# Refining a helical minibinder against a PRD domain-containing protein

The starting design is an 89-residue minibinder that lays two helices against a mostly helical surface of its target, a PRD domain-containing protein from Lactobacillaceae. The target sequence may represent a single domain of that protein.

Target: MHIVEAQMNQTIDDLDGLTQFIQKVIQILKYACHQEIDEHSAYYYRFVTHLRYLAQRISSNQISVEKTDSSMLEIIKLQYPDAYQAAEKVLNFIQNEYNCRLASDELIYLTIHIEKLIRHTNTN

Starting design: GEPELEEAEIVSADFQDLYSIYKEKVKSGNMTEKDRKFFKALFNYFVKKIEDFIKEVKENPQFFTEKEFKEIIALHKKYLRILREALKQ

Predicted complex (target, then binder):
């Protein structure tokens, strides 16, 4: 309890903690997608901003109500399979690192952001 | 407060990214039936998310000034109109 609360407060208010979290996620993306990530793009900034808000929701102990829209998950998996696979690895890391369960719609958001980020890098 | 305002900014950015992808597909003429099903599902998902956000703002007005409240509600209702119009296509 004390350790988790201290980490959450330091992570949100401590640049080092949040920076390490983001760096670990980016490393997962690089390995999962077998490509470099353009960390100077607007797409990178939006992805990182999304991760910041996700970390805040985890730190505030917001309980995820699992409402599975299996049709949307299947549709996005078929539409963007590589980004979806990477999003699953990122989601699993976050859930293990913070010992939490996130709503399945987080896969939708992560997949869209990762797809935009990967597609931008390929056009350069 | 600031956390609620930052959430509104993220919703706005996600909507703009989604809508730009859709517009590019429409403009290019490369819209398949798979794409149409995908965007229909995604737009319905965002309609629900924005409706839920508007409800949350209305149920918790104490976190906003009167000006902030009116602006947030008006902006997100504008997004709903755009999404609902796109769903009619």
């Amino acid at each position: 309890m004390h350790i988790v609360e201290a980490q959450m407060n330091q992570t949100i208010d401590d640049l080092d903690g949040l920076t390490q979290f983001i760096q670990k996620v980016i490393q997962i993306l690089k390995y999962a997608c077998h490509q470099e990530i353009d960390e100077h793009s607007a797409y990178y900034y939006r992805f990182v901003t999304h991760l910041r808000y996700l970390a805040q929701r985890i730190s505030s102990n917001q309980i995820s109500v699992e409402k599975t829209d299996s049709s949307m998950l299947e549709i996005i998996k078929l539409q963007y399979p590589d980004a979806y696979q990477a999003a699953e690895k990122v989601l699993n890391f976050i859930q293990n690192e913070y010992n939490c369960r996130l709503a399945s719609d987080e896969l939708i958001y992560l997949t869209i952001h990762i797809e935009k980020l990967i597609r931008h890098t390929n056009t350069n | 407060g600031e956390p609620e305002l930052e959430e509104a900014e993220i919703v706005s950015a996600d909507f703009q990214d989604l809508y730009s992808i859709y517009k590019e597909k429409v403009k290019s003429g490369n819209m398949t039936e798979k794409d149409r099903k995908f965007f229909k599902a995604l737009f319905n998902y965002f309609v629900k998310k924005i409706e839920d956000f508007i409800k949350e703002v209305k149920e918790n007005p104490q976190f906003f000034t009167e000006k902030e409240f009116k602006e947030i509600i008006a902006l997100h209702k504008k997004y709903l109109r755009i999404l609902r119009e796109a769903l009619k296509q």

On binder helix 1, I10, D14 and I21 rest against target Y53, Y109 and K116, respectively, and D17 forms a salt bridge with target R46. On helix 2, F38, L42, Y45 and F46 cover a largely nonpolar surface that includes target M72, I75, I76, I108, Y109 and I112.

All structures and outcomes here are computed predictions, not laboratory measurements. Each variant is compared with the baseline, the best design so far.

## 1. A13→Q

There is reason to expect that A13→Q makes binding neither stronger nor weaker. On helix 1, A13 has no consistent target contact, whereas the longer glutamine reaches target R46. The added contact apparently contributes little, and alanine stays.

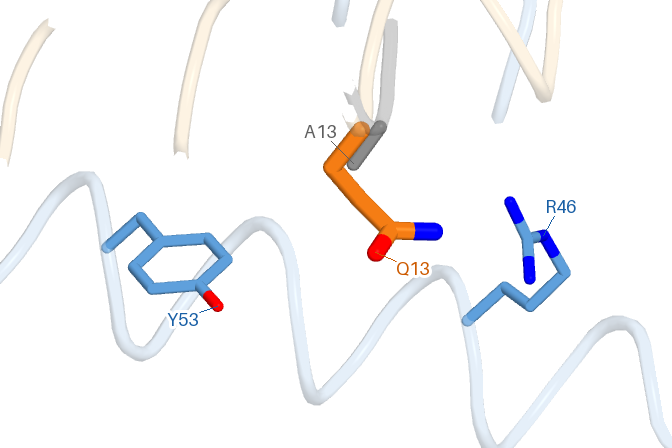
A13→Q near target R46 and Y53, with the old binder overlaid on the new pose, the old side chain in gray, the new one in orange and target residues in blue. Only one of the repeated predictions is pictured each time, with dashes for its possible hydrogen bonds; the text follows the consensus of the predictions, so the two can differ.

## 2. K34→L

The K34→L variant is predicted to lose affinity. On helix 2, K34 only grazes target L78 and Q79, yet the leucine variant cannot be placed reliably on the target. A flexible, charged side chain may suit this edge of the interface, but such light contacts do not explain the loss. Lysine stays.

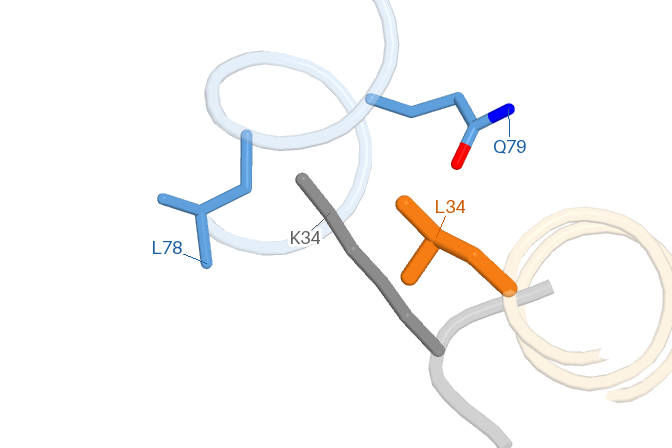
K34→L beside target L78 and Q79.

## 3. L42→W

With L42→W, predicted binding weakens. On helix 2, L42 fits against target M72 and I112; with tryptophan, the binding arrangement becomes uncertain. Both side chains are hydrophobic, so the likely difficulty is fitting a broad, rigid ring into a space suited to leucine. L42 is retained.

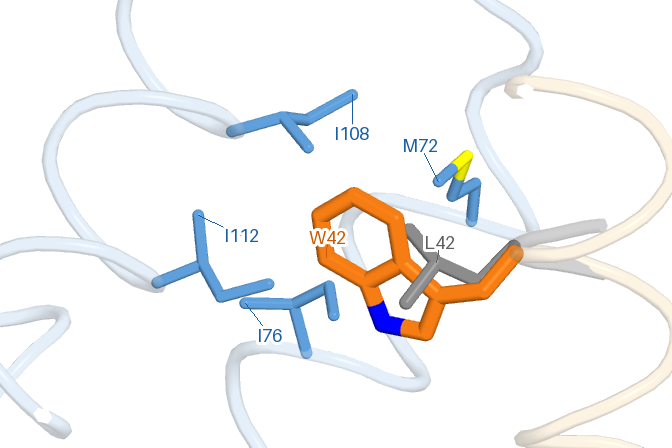
L42→W among target M72, I76, I108 and I112.

## 4. F38→E

There is reason to expect that F38→E makes binding much weaker. The F38 ring projects from helix 2 to meet target M72, I75, I76, Q79 and Y80, while the variant has no dependable placement. Glutamate probably sacrifices that packing and brings a charge into a mostly nonpolar patch. The baseline is unchanged.

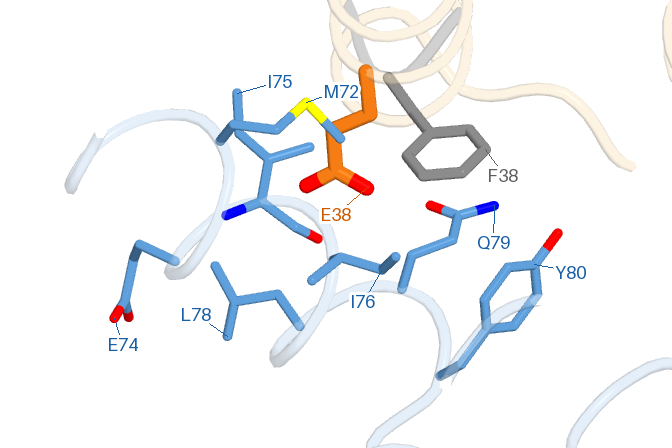
F38→E overlaid on the earlier pose, with target residues including M72, I75, I76, Q79 and Y80.

## 5. F38→N

The F38→N variant is predicted to suffer a large loss of affinity. Its position on the target is also unresolved. Asparagine is neutral, so charge alone cannot account for both results at this site. The shared problem is more likely the loss of a large nonpolar surface against target I75, I76 and Y80. F38 stays.

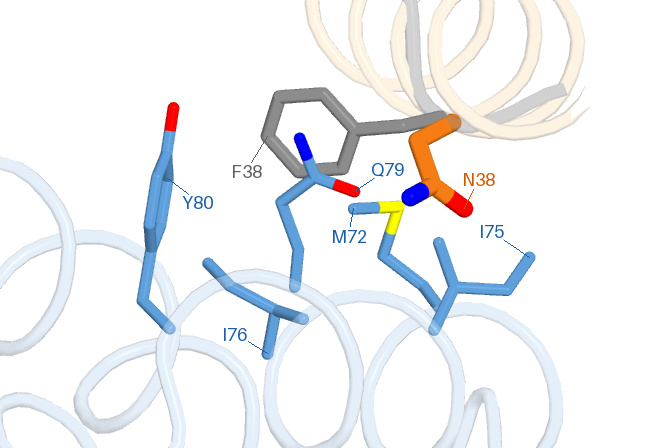
F38→N overlaid on the earlier pose, near target M72, I75, I76, Q79 and Y80.

## 6. Y45→E

With Y45→E, modelled binding weakens. On helix 2, Y45 hydrogen-bonds to target D105 and lies against target I108 and Y109. No trustworthy arrangement emerges for the variant. Glutamate lacks the ring and would put a negative charge near that aspartate, and either change could be costly. Tyrosine is kept.

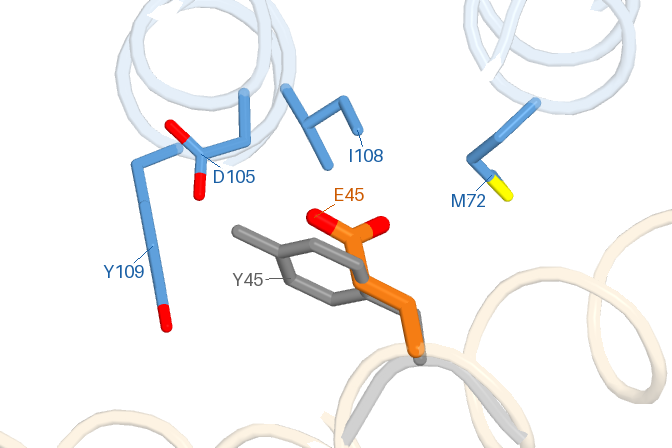
Y45→E overlaid on the earlier pose, near target M72, D105, I108 and Y109.

## 7. L42→K

There is reason to expect that L42→K makes binding far weaker. Leucine's contacts with target M72 and I112 give way to an ill-defined complex. Burying lysine's charge between nonpolar residues would mean stripping away its water with little compensation. Together with the tryptophan result, this suggests that both size and hydrophobicity matter, and L42 remains.

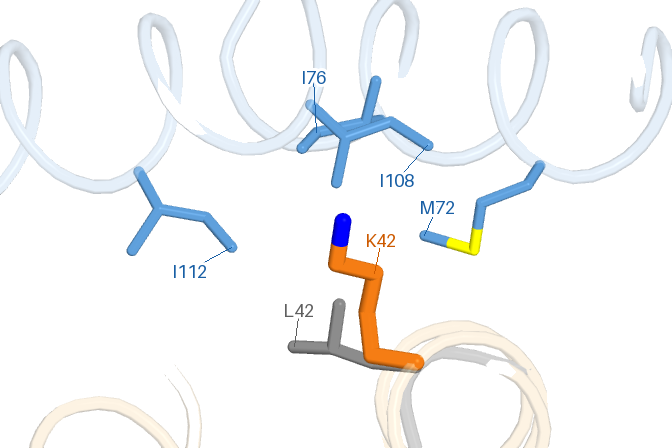
L42→K overlaid on the earlier pose, among target M72, I76, I108 and I112.

## 8. F38→Y

The F38→Y variant is predicted to lose affinity, though less severely than the glutamate and asparagine variants. Its placement is again uncertain. Tyrosine preserves the ring, which may limit the damage, but its hydroxyl may be too bulky or polar for the patch around target I75 and I76. The starting design remains the baseline.

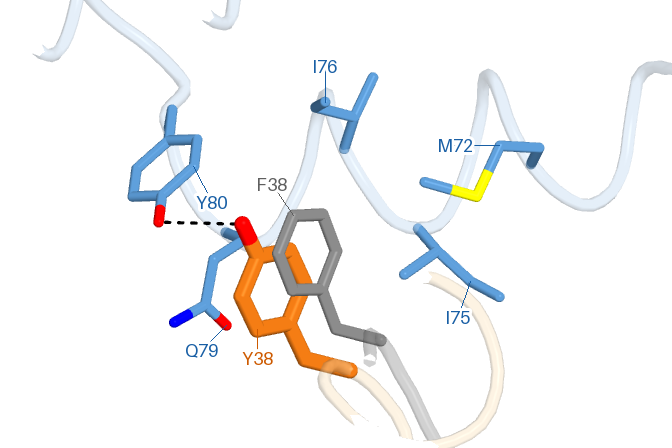
F38→Y beside target M72, I75, I76, Q79 and Y80.

## 9. E6→L

With E6→L, predicted binding improves. Near the start of helix 1, E6 merely brushes target Q56, whereas leucine settles against target R52 and Y53. The tyrosine ring and the hydrocarbon stem of arginine plausibly suit a nonpolar partner. Elsewhere, binder Y45 gains a hydrogen bond to target Y109, and binder F46 reaches target I112. This variant becomes the baseline.

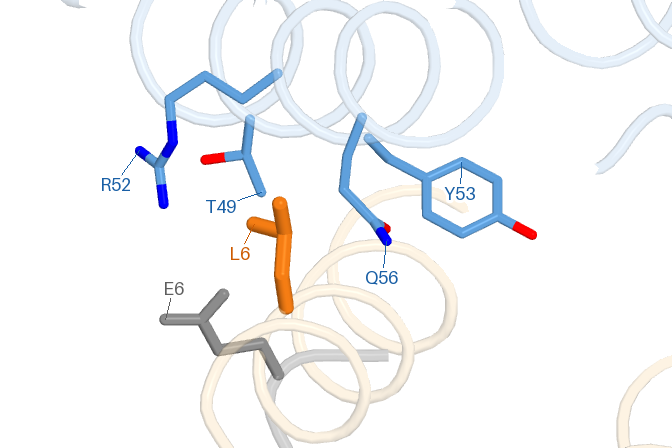
E6→L near target T49, R52, Y53 and Q56.

## 10. F46→I

There is reason to expect that F46→I makes binding much weaker. On helix 2, F46 presses against target Y109 and I112, but the isoleucine variant finds no clear seat. Although hydrophobic, isoleucine is shorter and branches near the backbone, so it probably cannot reproduce the ring's reach and flat face. F46 stays.

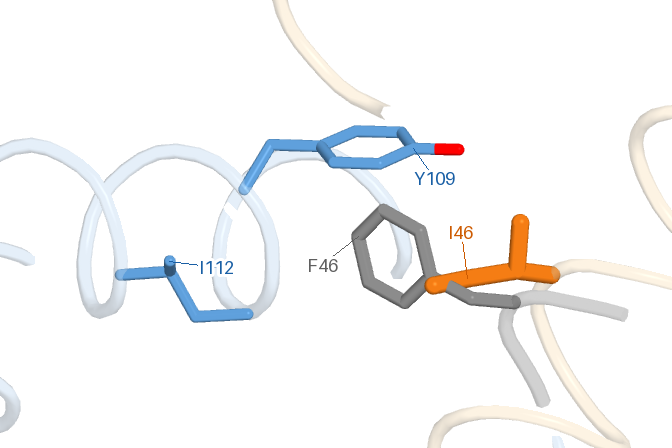
F46→I beside target Y109 and I112.

## 11. I21→L

The I21→L variant is predicted to gain a great deal of affinity. On helix 1, I21 touches target K116; leucine keeps that contact and adds target Y80, I112 and E115. The two side chains are isomers, so the benefit plausibly comes from shape, perhaps helped by leucine's greater preference for helices.

Along the same helix, binder P3 now meets target Q56 and binder L18 meets target I112. Binder E9 also gains a hydrogen bond to target Y45, a different residue from the binder's own Y45. The baseline now carries E6→L + I21→L.

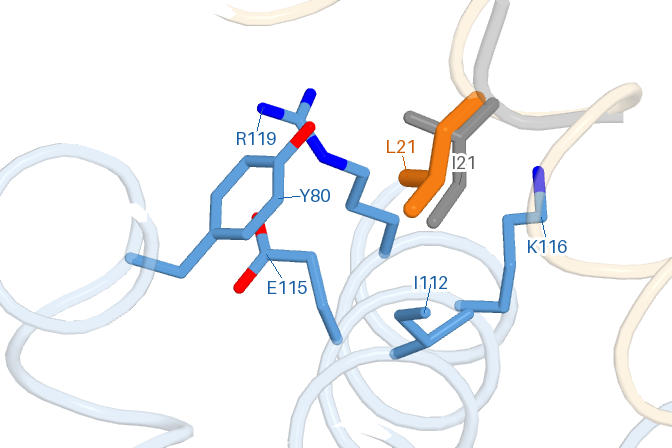
I21→L among target Y80, I112, E115, K116 and R119.

## 12. I10→A

With I10→A, computed binding improves. On helix 1, I10 contacts target T49, H50 and Y53, of which alanine retains only Y53. Binder E9 also loses its contacts with target Y45 and T49, and binder Y45 leaves target D69.

In exchange, binder P3 gains a backbone hydrogen bond to target Q56, and binder A13 meets target T49. The smaller side chain may let the helix settle more comfortably, although the contacts alone do not explain the net gain. The baseline becomes E6→L + I10→A + I21→L.

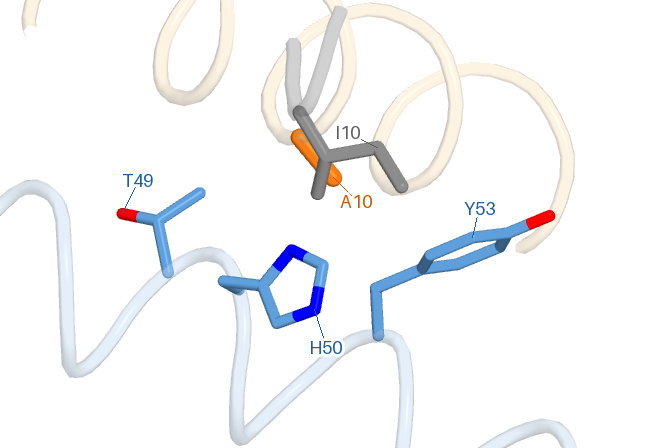
I10→A beside target T49, H50 and Y53.

## 13. D14→E

There is reason to expect that D14→E leaves binding about as strong as before. On helix 1, D14 hydrogen-bonds to target H50 and H113 and rests on target Y109. Glutamate keeps all but the H113 bond. Helix 1 loses its backbone hydrogen bond to target Q56 and a contact with target T49, while helix 2 gains packing against target M72 and D105. These changes appear to cancel, and D14 stays.

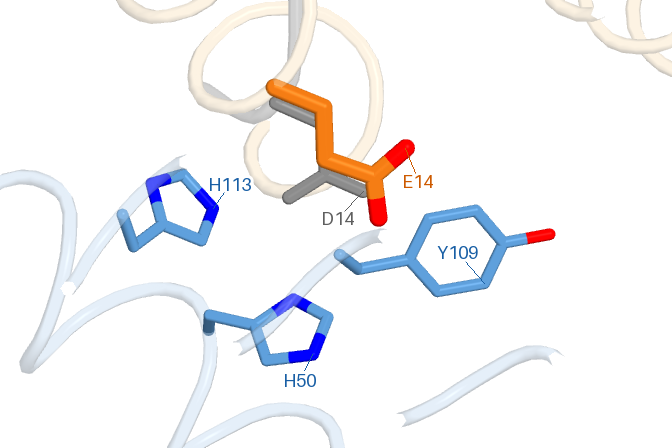
D14→E near target H50, Y109 and H113.

## 14. D17→G

The D17→G variant is predicted to keep roughly the affinity of the baseline. On helix 1, D17 forms a salt bridge with target R46, hydrogen-bonds to target H113 and touches target K116. Glycine only skims the surface, and binder P3 loses its packing against target Q56. The contacts do not explain this tolerance, though exposed polar interactions often yield little because water competes for them. D17 is retained.

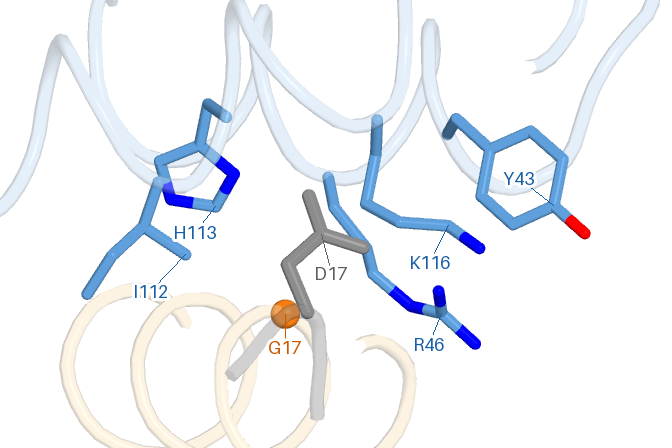
D17→G near target Y43, R46, I112, H113 and K116.

## 15. L18→E

With L18→E, predicted binding weakens sharply. On helix 1, L18 lies against target I112, whereas glutamate forms a salt bridge with target K116 and the binder shifts. New hydrogen bonds reach target Q56, H50 and R46, but binder L6 leaves target R52 and Y53, and binder P3 loses its backbone hydrogen bond. The added polar contacts apparently cannot repay the lost nonpolar packing. L18 stays.

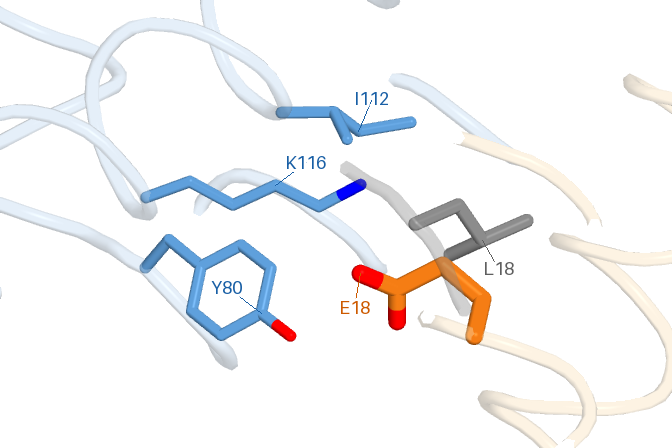
L18→E beside target Y80, I112 and K116.

## 16. P3→E

There is reason to expect that P3→E makes binding neither stronger nor weaker. At the tip of helix 1, both residues touch target Q56 and hydrogen-bond to it through the backbone, which may explain why the side chain matters little. Binder Y45 adds packing against target D105 without evident benefit. Proline is kept.

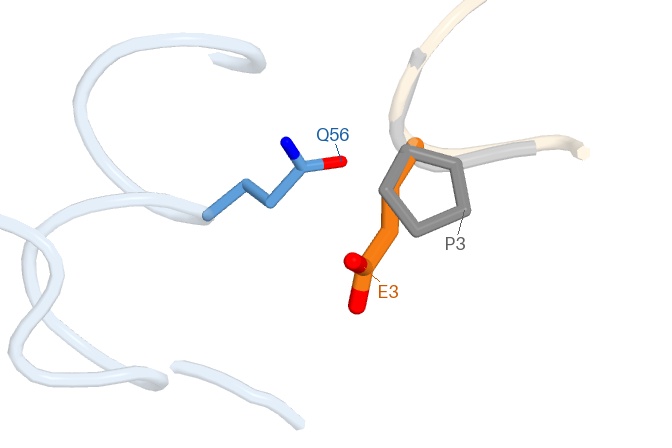
P3→E beside target Q56.

## The resulting design and what the target favors

The best design carries E6→L + I10→A + I21→L. Its interface is modelled with confidence, and its predicted binding is far better than that of the starting design.

Final sequence: GEPELLEAEAVSADFQDLYSLYKEKVKSGNMTEKDRKFFKALFNYFVKKIEDFIKEVKENPQFFTEKEFKEIIALHKKYLRILREALKQ

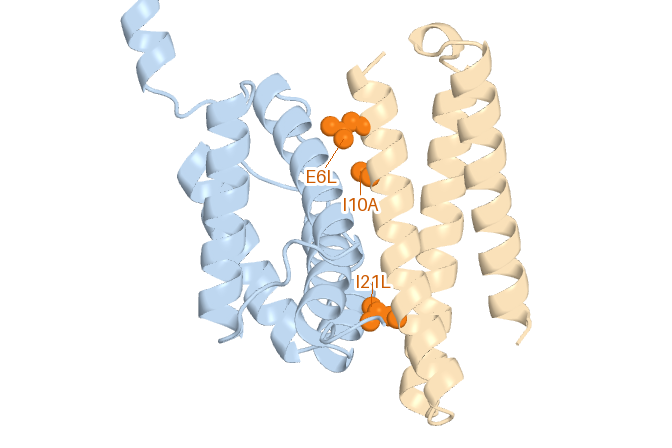
The whole final complex, with the target in pale blue, the binder in pale orange and the side chains that differ from the start as orange spheres.

The predictions favor a closely fitted hydrophobic core spanning both binder helices. On helix 2, this means phenylalanine at 38 against target I75, I76 and Y80, leucine at 42 against target M72, and phenylalanine at 46 against target Y109 and I112. Tyrosine at 45 combines ring packing with hydrogen bonds to target D105 and Y109.

On helix 1, they favor leucine at 6 against target R52 and Y53, leucines at 18 and 21 around target I112, and a small alanine at 10. Binder positions 3, 13, 14 and 17 each tolerate the one alternative tried.

The mutations to avoid are those that put charged or small polar side chains into the core, as at binder positions 18, 38, 42 and 45, even where a new salt bridge forms. Hydrophobic or aromatic character alone is not enough: leucine at 34, tyrosine at 38, tryptophan at 42 and isoleucine at 46 all weaken predicted binding. Each side chain needs the size and shape that suit its own patch of the target.